Engineer: The binder covers a surface of strands and loops on oxidized purine nucleoside triphosphate hydrolase from Sulfolobus, with aromatic patches among charged side chains.

The target sequence is MYTCITLVLNKDKILMIYKKRGLGRGLFSFPGGKVEHGENGKECAIRELKEETMLIAKEVECAGKILFKVDGEDAETMEVYIVRKFEGIPMETDEAIPIWVNIDEIPYDKMWEDDKHWVPLVIEGRKIECEFYFSNNWEKFDGGSCIFK

The starting antibody Fv is VH: DVQLQESGPSLVKPSQTLSLTCSVTGDSISEGYWSWIRKFPGNRLEYMGYVKPRGSPYYNPSLKSRISITRDTSKNQYYLDLNSVTTEDTATYYCANLLGDYWGQGTLVTVSA VL: DIVLTQSPATLSVTPGNSVSLSCRASQSVEAMVHWYQQKSHESPRLLIKAASSRNSGIPSRFSGSGSGTDFTLSINSVETEDFGMYFCQQFKSSTDTFGGGTKLEIK

Predicted complex (target, then binder):
Amino acid sequence: MYTCITLVLNKDKILMIYKKRGLGRGLFSFPGGKVEHGENGKECAIRELKEETMLIAKEVECAGKILFKVDGEDAETMEVYIVRKFEGIPMETDEAIPIWVNIDEIPYDKMWEDDKHWVPLVIEGRKIECEFYFSNNWEKFDGGSCIFK
Amino acid sequence: DVQLQESGPSLVKPSQTLSLTCSVTGDSISEGYWSWIRKFPGNRLEYMGYVKPRGSPYYNPSLKSRISITRDTSKNQYYLDLNSVTTEDTATYYCANLLGDYWGQGTLVTVSA
Amino acid sequence: DIVLTQSPATLSVTPGNSVSLSCRASQSVEAMVHWYQQKSHESPRLLIKAASSRNSGIPSRFSGSGSGTDFTLSINSVETEDFGMYFCQQFKSSTDTFGGGTKLEIK
């Protein structure tokens, strides 16, 4: 399964979503979702950002990719994007409430457990290739690693 | 329609373990964040901790040596164990999702000799 | 821990009048505050999410505002069913904390 995720940066703030529905409701995350048929990861990032926050990305930069393994098998490859230029104001949708968060105060304890291992690297401007491991059908985080430039 | 219901003893002796169950219908506990909150006499609310859809539970540091929150996804239930209770643990205990839009009815647990 | 201070502790109001309830955080929580109503013998009811987003099914007379450290719940034209306790909750820190509450009662 291929997915996209987008980190929108504005000065010392990052745009997060507070999820209202679905997997991880009550979780802080970033705009993203499944790559659709006939779509590449960059197109996914632009589409998902607009759908979840109403923002229109103007410049989109690839920041790397993450392989998730679950119970020893490849489960998801997520492409990571950065957006620093955009149009519009983030607006609440049926799926989420967008919230600007200071990058020094990102609430990692209310996020996916892998995020604290890669998000800081991307905020620093690094291009990443990470691999993370889960067991018991995503319920247990077993660690992982990142290579970065 | 999501519903949460607490169950367990209403009276626990000091030094024992308080054990509660939250039964959830209308939603899967394997998704989202599920919490325990208690309300003391005098209307003070305390956030105790939560289970995550992925990763280890989070516990309030003030309770960390005594608290355990676990779940059984096949029964769609999650649990609170609070060890070594004292009379100061007397409270109404609620289960709730972390978003806060679904709460159980609450169960009063009295800790008394 | 982030301390939330609610004021006033008790607010007496005649139905039909409007009120504002205050919640002040000991440090910035951005917009990460929820508001709850709790009536006697009931569980808390989520009114306002993330400072200003009205929860589904909540009447439009309820509104929230603020960011940073100062937050306000406003009730326009209070109705008799609105009497009870009101709590704010911050969800920025790893451990959520609640304010001490404001009791809204009939004057």

How should I read the comparisons?

Analyst: The structures and binding effects are a prediction model's estimates, not measurements. Numbering is sequential along each chain. Binder residues carry VH or VL; all others belong to the target.

Engineer: What do VH Ser56Thr and VH Leu98Met do?

Analyst: Predicted affinity is higher, so this becomes the parent sequence. VH Leu98 only grazes Tyr18 and Gly26, whereas methionine rests against Gly26 and hydrogen-bonds to Tyr18 through its own backbone. VH position 56 loses its backbone hydrogen bond to Glu113. The flexible methionine may fit better, but neither substitution is isolated.

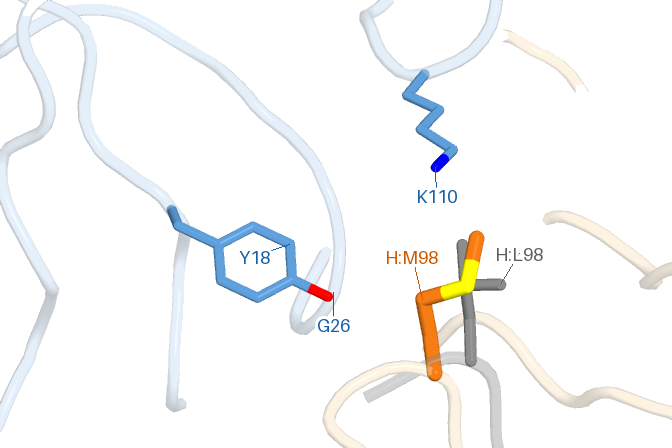
VH Leu98Met near Tyr18, Gly26 and Lys110, with the old side chain gray, the new one orange and target residues blue. Each close-up shows one of several predicted models, with close polar atoms joined by dashes; only those that persist from model to model count as bonds in the text.

Engineer: And VH Pro53Ser with VH Gly55Asn?

Analyst: The pair is computed to be unfavorable. Serine gives up most of proline's contact with Trp112. Asparagine reaches Glu113 but loses glycine's backbone hydrogen bond to Glu139. The original residues may help shape this loop.

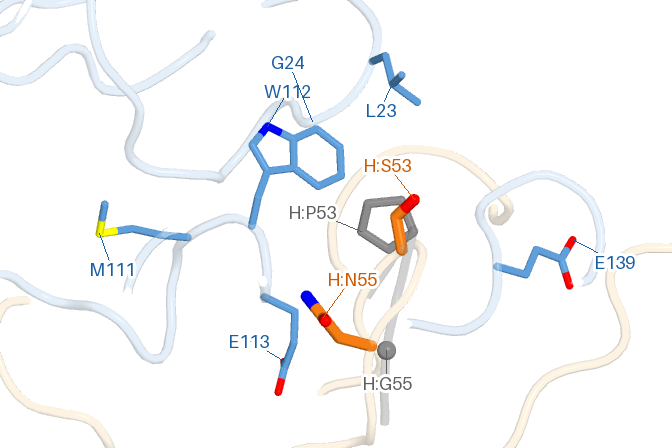
VH Pro53Ser and VH Gly55Asn near Trp112, Glu113 and Glu139.

Engineer: What about VH Glu31Trp with VL Glu30Tyr?

Analyst: They come out ahead in the prediction and join the parent sequence. Tryptophan keeps contact with Leu23 and reaches Trp138, giving up a salt bridge to Arg25. Tyrosine loses a salt bridge to Lys13, but replaces a like-charge encounter with Glu105 by a hydrogen bond. Either substitution could be responsible.

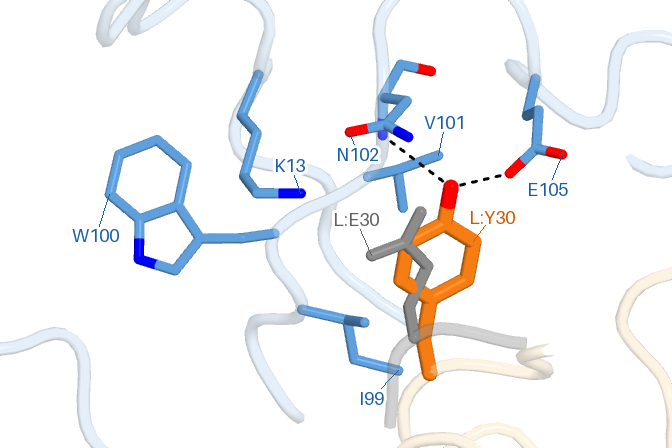
VL Glu30Tyr near Lys13, Val101, Asn102 and Glu105.

Engineer: Next, VH Arg54Pro and VL Ser94Asp?

Analyst: This design is less likely to bind, by the model. VH Arg54 lies against Trp112, Phe134 and Trp138, aromatic rings that suit its flat cationic group; proline touches Lys140 instead. VL Ser94's hydrogen bond to Asp109 gives way to neighboring negative charges. Both changes plausibly cost something.

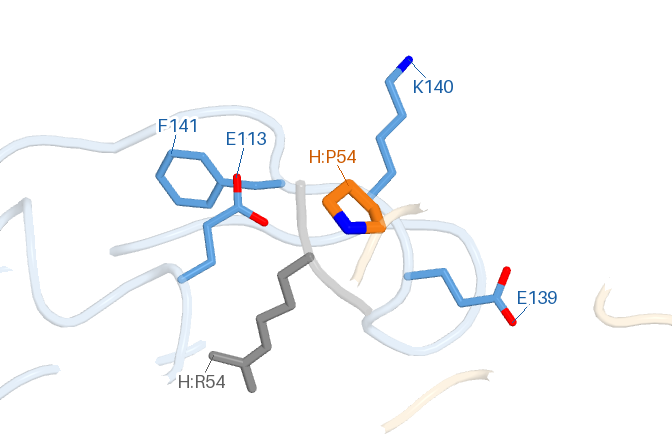
VH Arg54Pro near Glu139 and Lys140, with the old binder overlaid on the new pose.

Engineer: How do VH Tyr33Lys and VL Lys92Arg fare?

Analyst: Predicted affinity is far lower. Lysine loses tyrosine's hydrogen bond to the Met111 backbone and puts a positive charge against Lys110. VL Arg92 keeps the salt bridge to Glu105, so I suspect the VH substitution, though the pairing leaves doubt.

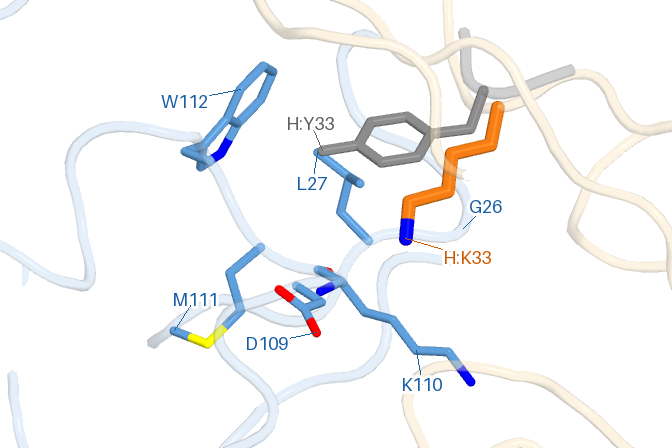
VH Tyr33Lys near Gly26, Leu27, Lys110 and Met111.

Engineer: What does VH Tyr33Ala do alone?

Analyst: It is predicted to be advantageous and enters the parent sequence. Tyrosine's contacts with Leu27 and Met111 disappear, but VH Ala33 forms a backbone hydrogen bond with Arg25, and VH Trp31 forms them with Gly24 and Arg25. A small side chain probably lets the two backbones settle together.

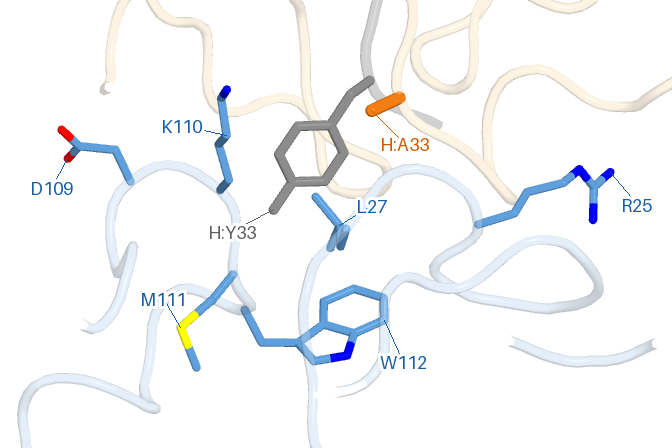
VH Tyr33Ala near Arg25, Leu27 and Met111.

Engineer: And VH Arg54Gln with VL Phe91Asp?

Analyst: They come out far behind in the prediction. Glutamine still touches Trp112 and Phe134 but lacks arginine's charge. Aspartate hydrogen-bonds to Tyr18 yet loses phenylalanine's contact with Ile99. Placing a carboxylate against Phe28 may be costly, since the charge would shed water.

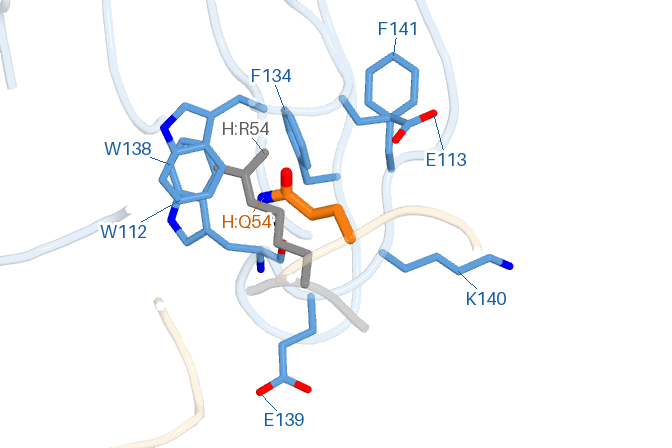
VH Arg54Gln near Trp112, Phe134 and Trp138, with the old binder overlaid on the new pose.

Engineer: What happens with VH Tyr50Glu and VH Arg54Glu?

Analyst: The combination is predicted to be damaging. VH position 50 loses its hydrogen bond to the Asp109 backbone and its contact with Lys110. VH Glu54 retains some aromatic neighbors but sits near Glu113 and Asp114, which probably repel it.

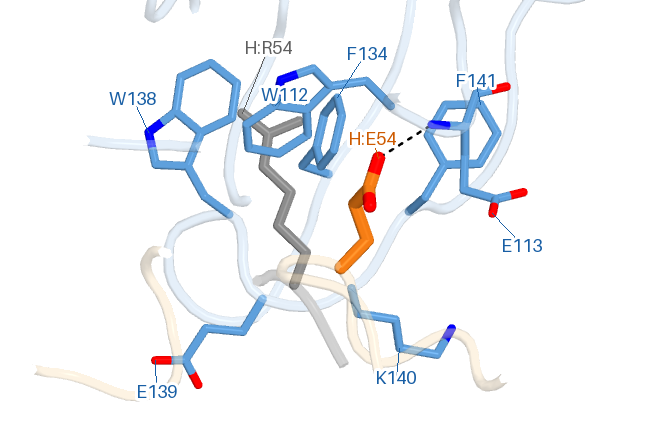
VH Arg54Glu near Trp112, Glu113 and Phe134.

Engineer: How about VH Trp31Glu with VL Tyr30Asp?

Analyst: Predicted affinity is essentially unchanged, and the parent sequence stays. Glutamate keeps the backbone bonds to Gly24 and Arg25 and restores the Arg25 salt bridge. Aspartate loses tyrosine's contacts and brings negative charge near Glu105. A gain may offset a loss, but the two aromatic residues are evidently dispensable as a pair here.

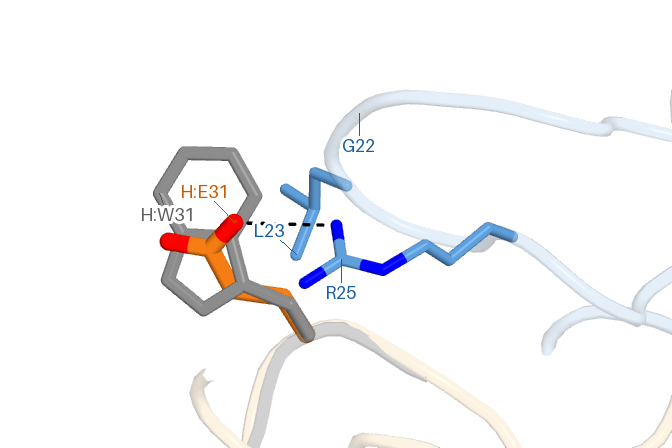
VH Trp31Glu near Gly22, Leu23 and Arg25.

Engineer: What does this round's VL Phe91Gly do?

Analyst: By the model, it is less likely to bind. The backbone hydrogen bond to Lys110 survives, while the ring's contacts with Tyr18, Phe28 and Ile99 vanish. That suggests this patch needs nonpolar bulk.

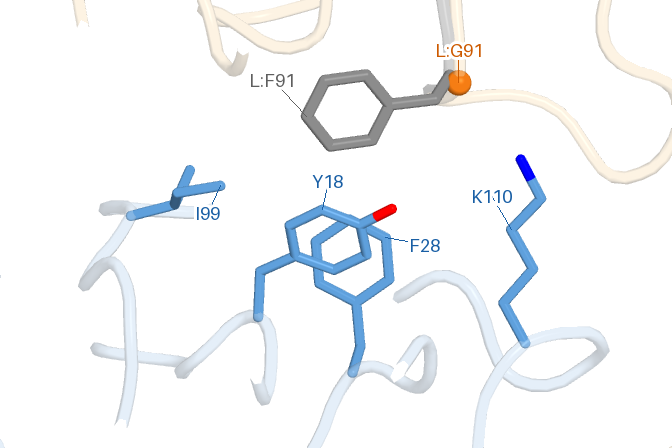
VL Phe91Gly near Tyr18, Phe28, Ile99 and Lys110.

Engineer: And VH Gly32Arg with VL Tyr30Pro?

Analyst: Together they are computed to be unfavorable. Arginine gains a hydrogen bond to the Gly22 backbone, but both flanking VH residues lose their backbone bonds to Arg25. Proline only brushes Ile99 and Trp100, abandoning tyrosine's bonds to Asn102 and Glu105. Either loop could be disturbed.

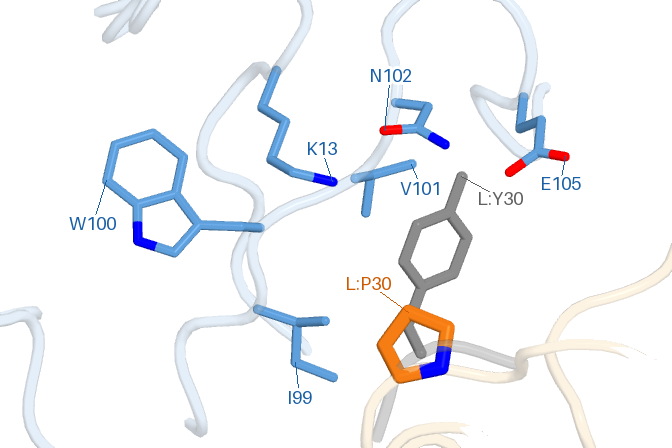
VL Tyr30Pro near Ile99, Trp100, Asn102 and Glu105.

Engineer: What of VH Met98His with VL Tyr30Ser?

Analyst: Predicted affinity is much lower. Histidine keeps the backbone bond to Tyr18, adds a hydrogen bond to Gly26 and touches Lys110. Serine still bonds to Glu105 but loses Val101 and Asn102. VH Trp31 also loses its backbone bond to Arg25. These contacts do not readily explain so large a drop.

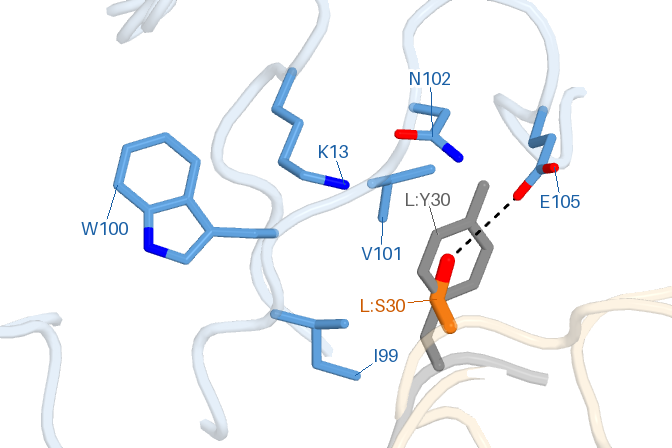
VL Tyr30Ser near Val101, Asn102 and Glu105.

Engineer: How does VL Lys92His compare?

Analyst: It comes out behind in the prediction. Histidine still touches Glu105, but lysine's salt bridge is gone. Since histidine is mostly neutral, the missing charge is the likely cause.

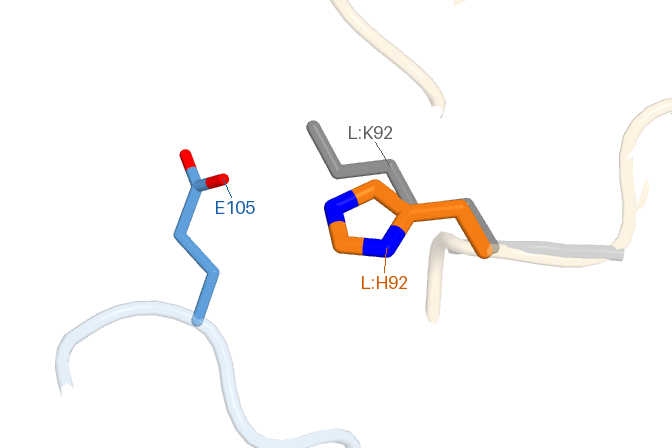
VL Lys92His beside Glu105.

Engineer: And VH Met98Gln with VL Ser94Val?

Analyst: Predicted affinity is lower. Glutamine keeps methionine's contacts with Tyr18 and Gly26, though it is more polar. Valine touches Asp109 but lacks serine's hydrogen-bonding hydroxyl. That is the clearer loss, although it is not isolated.

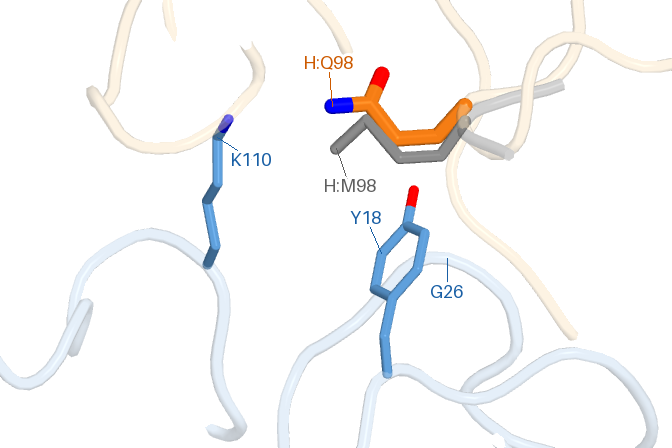
VH Met98Gln near Tyr18, Gly26 and Lys110.

Engineer: What about VL Lys49Tyr, in the framework?

Analyst: It is predicted to be tolerated, with no clear gain, so the parent sequence stays. Lysine forms a salt bridge with Glu92 but sits near the positive Lys20. Tyrosine hydrogen-bonds to both and keeps the Ile97 contact. Lost attraction and relieved repulsion may balance.

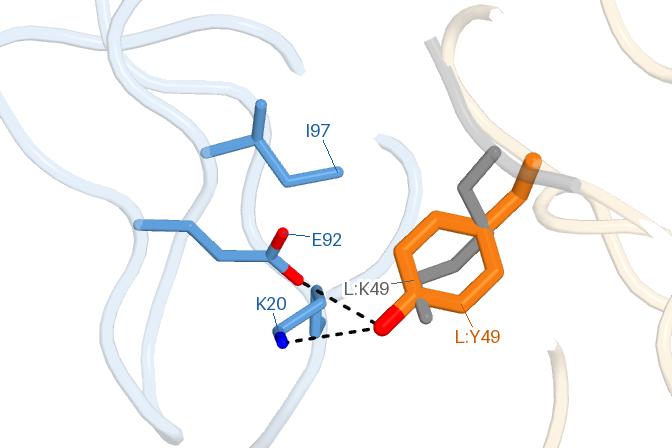
VL Lys49Tyr near Lys20, Glu92 and Ile97.

Engineer: And VL Lys49Arg with VL Phe91Ile?

Analyst: They come out about level in the prediction and are not kept. Arginine touches Tyr18 and Ile97, without the Glu92 salt bridge. Isoleucine loses Ile99 but still covers Tyr18 and Phe28, suggesting that an aliphatic side chain can serve there.

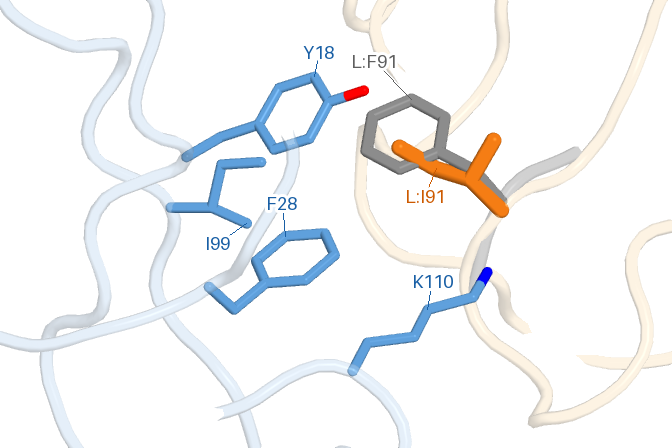
VL Phe91Ile near Tyr18, Phe28, Ile99 and Lys110.

Engineer: Which design is best overall?

Analyst: The one from round six, which comes out far ahead of the start and has a confidently predicted interface. It carries VH Glu31Trp, VH Tyr33Ala, VH Ser56Thr, VH Leu98Met and VL Glu30Tyr.

Its sequence is VH: DVQLQESGPSLVKPSQTLSLTCSVTGDSISWGAWSWIRKFPGNRLEYMGYVKPRGTPYYNPSLKSRISITRDTSKNQYYLDLNSVTTEDTATYYCANMLGDYWGQGTLVTVSA VL: DIVLTQSPATLSVTPGNSVSLSCRASQSVYAMVHWYQQKSHESPRLLIKAASSRNSGIPSRFSGSGSGTDFTLSINSVETEDFGMYFCQQFKSSTDTFGGGTKLEIK

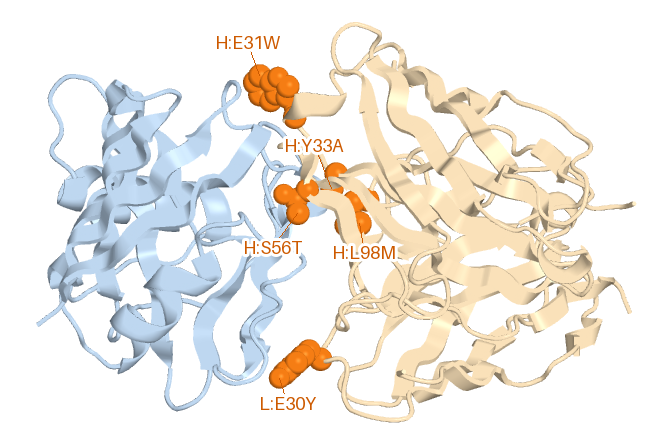
The whole final complex, with the target pale blue, the binder pale orange and side chains that differ from the start as orange spheres.

Engineer: So what does this target want from a binder?

Analyst: Single substitutions show the predictions favoring a small residue at VH 33, allowing backbone pairing with Arg25; nonpolar bulk at VL 91, against Tyr18 and Phe28; and a positive charge at VL 92, facing Glu105.

Paired substitutions suggest, less firmly, keeping VH Arg54 against Trp112, Phe134 and Trp138, with VH Pro53 and VH Gly55 around it. They also favor VH Met98 by Gly26, and VH Tyr50 and VL Ser94 as hydrogen-bond donors to Asp109. VL Tyr30 suits Asn102 and Glu105, though it can give way to aspartate when VH 31 returns to glutamate. VL 49 accepts some variety.

The predictions argue against stripping or charging VL 91 and, more tentatively, against long cationic side chains at VH 32 and VH 33 or acidic ones facing Asp109, Glu113 and Asp114.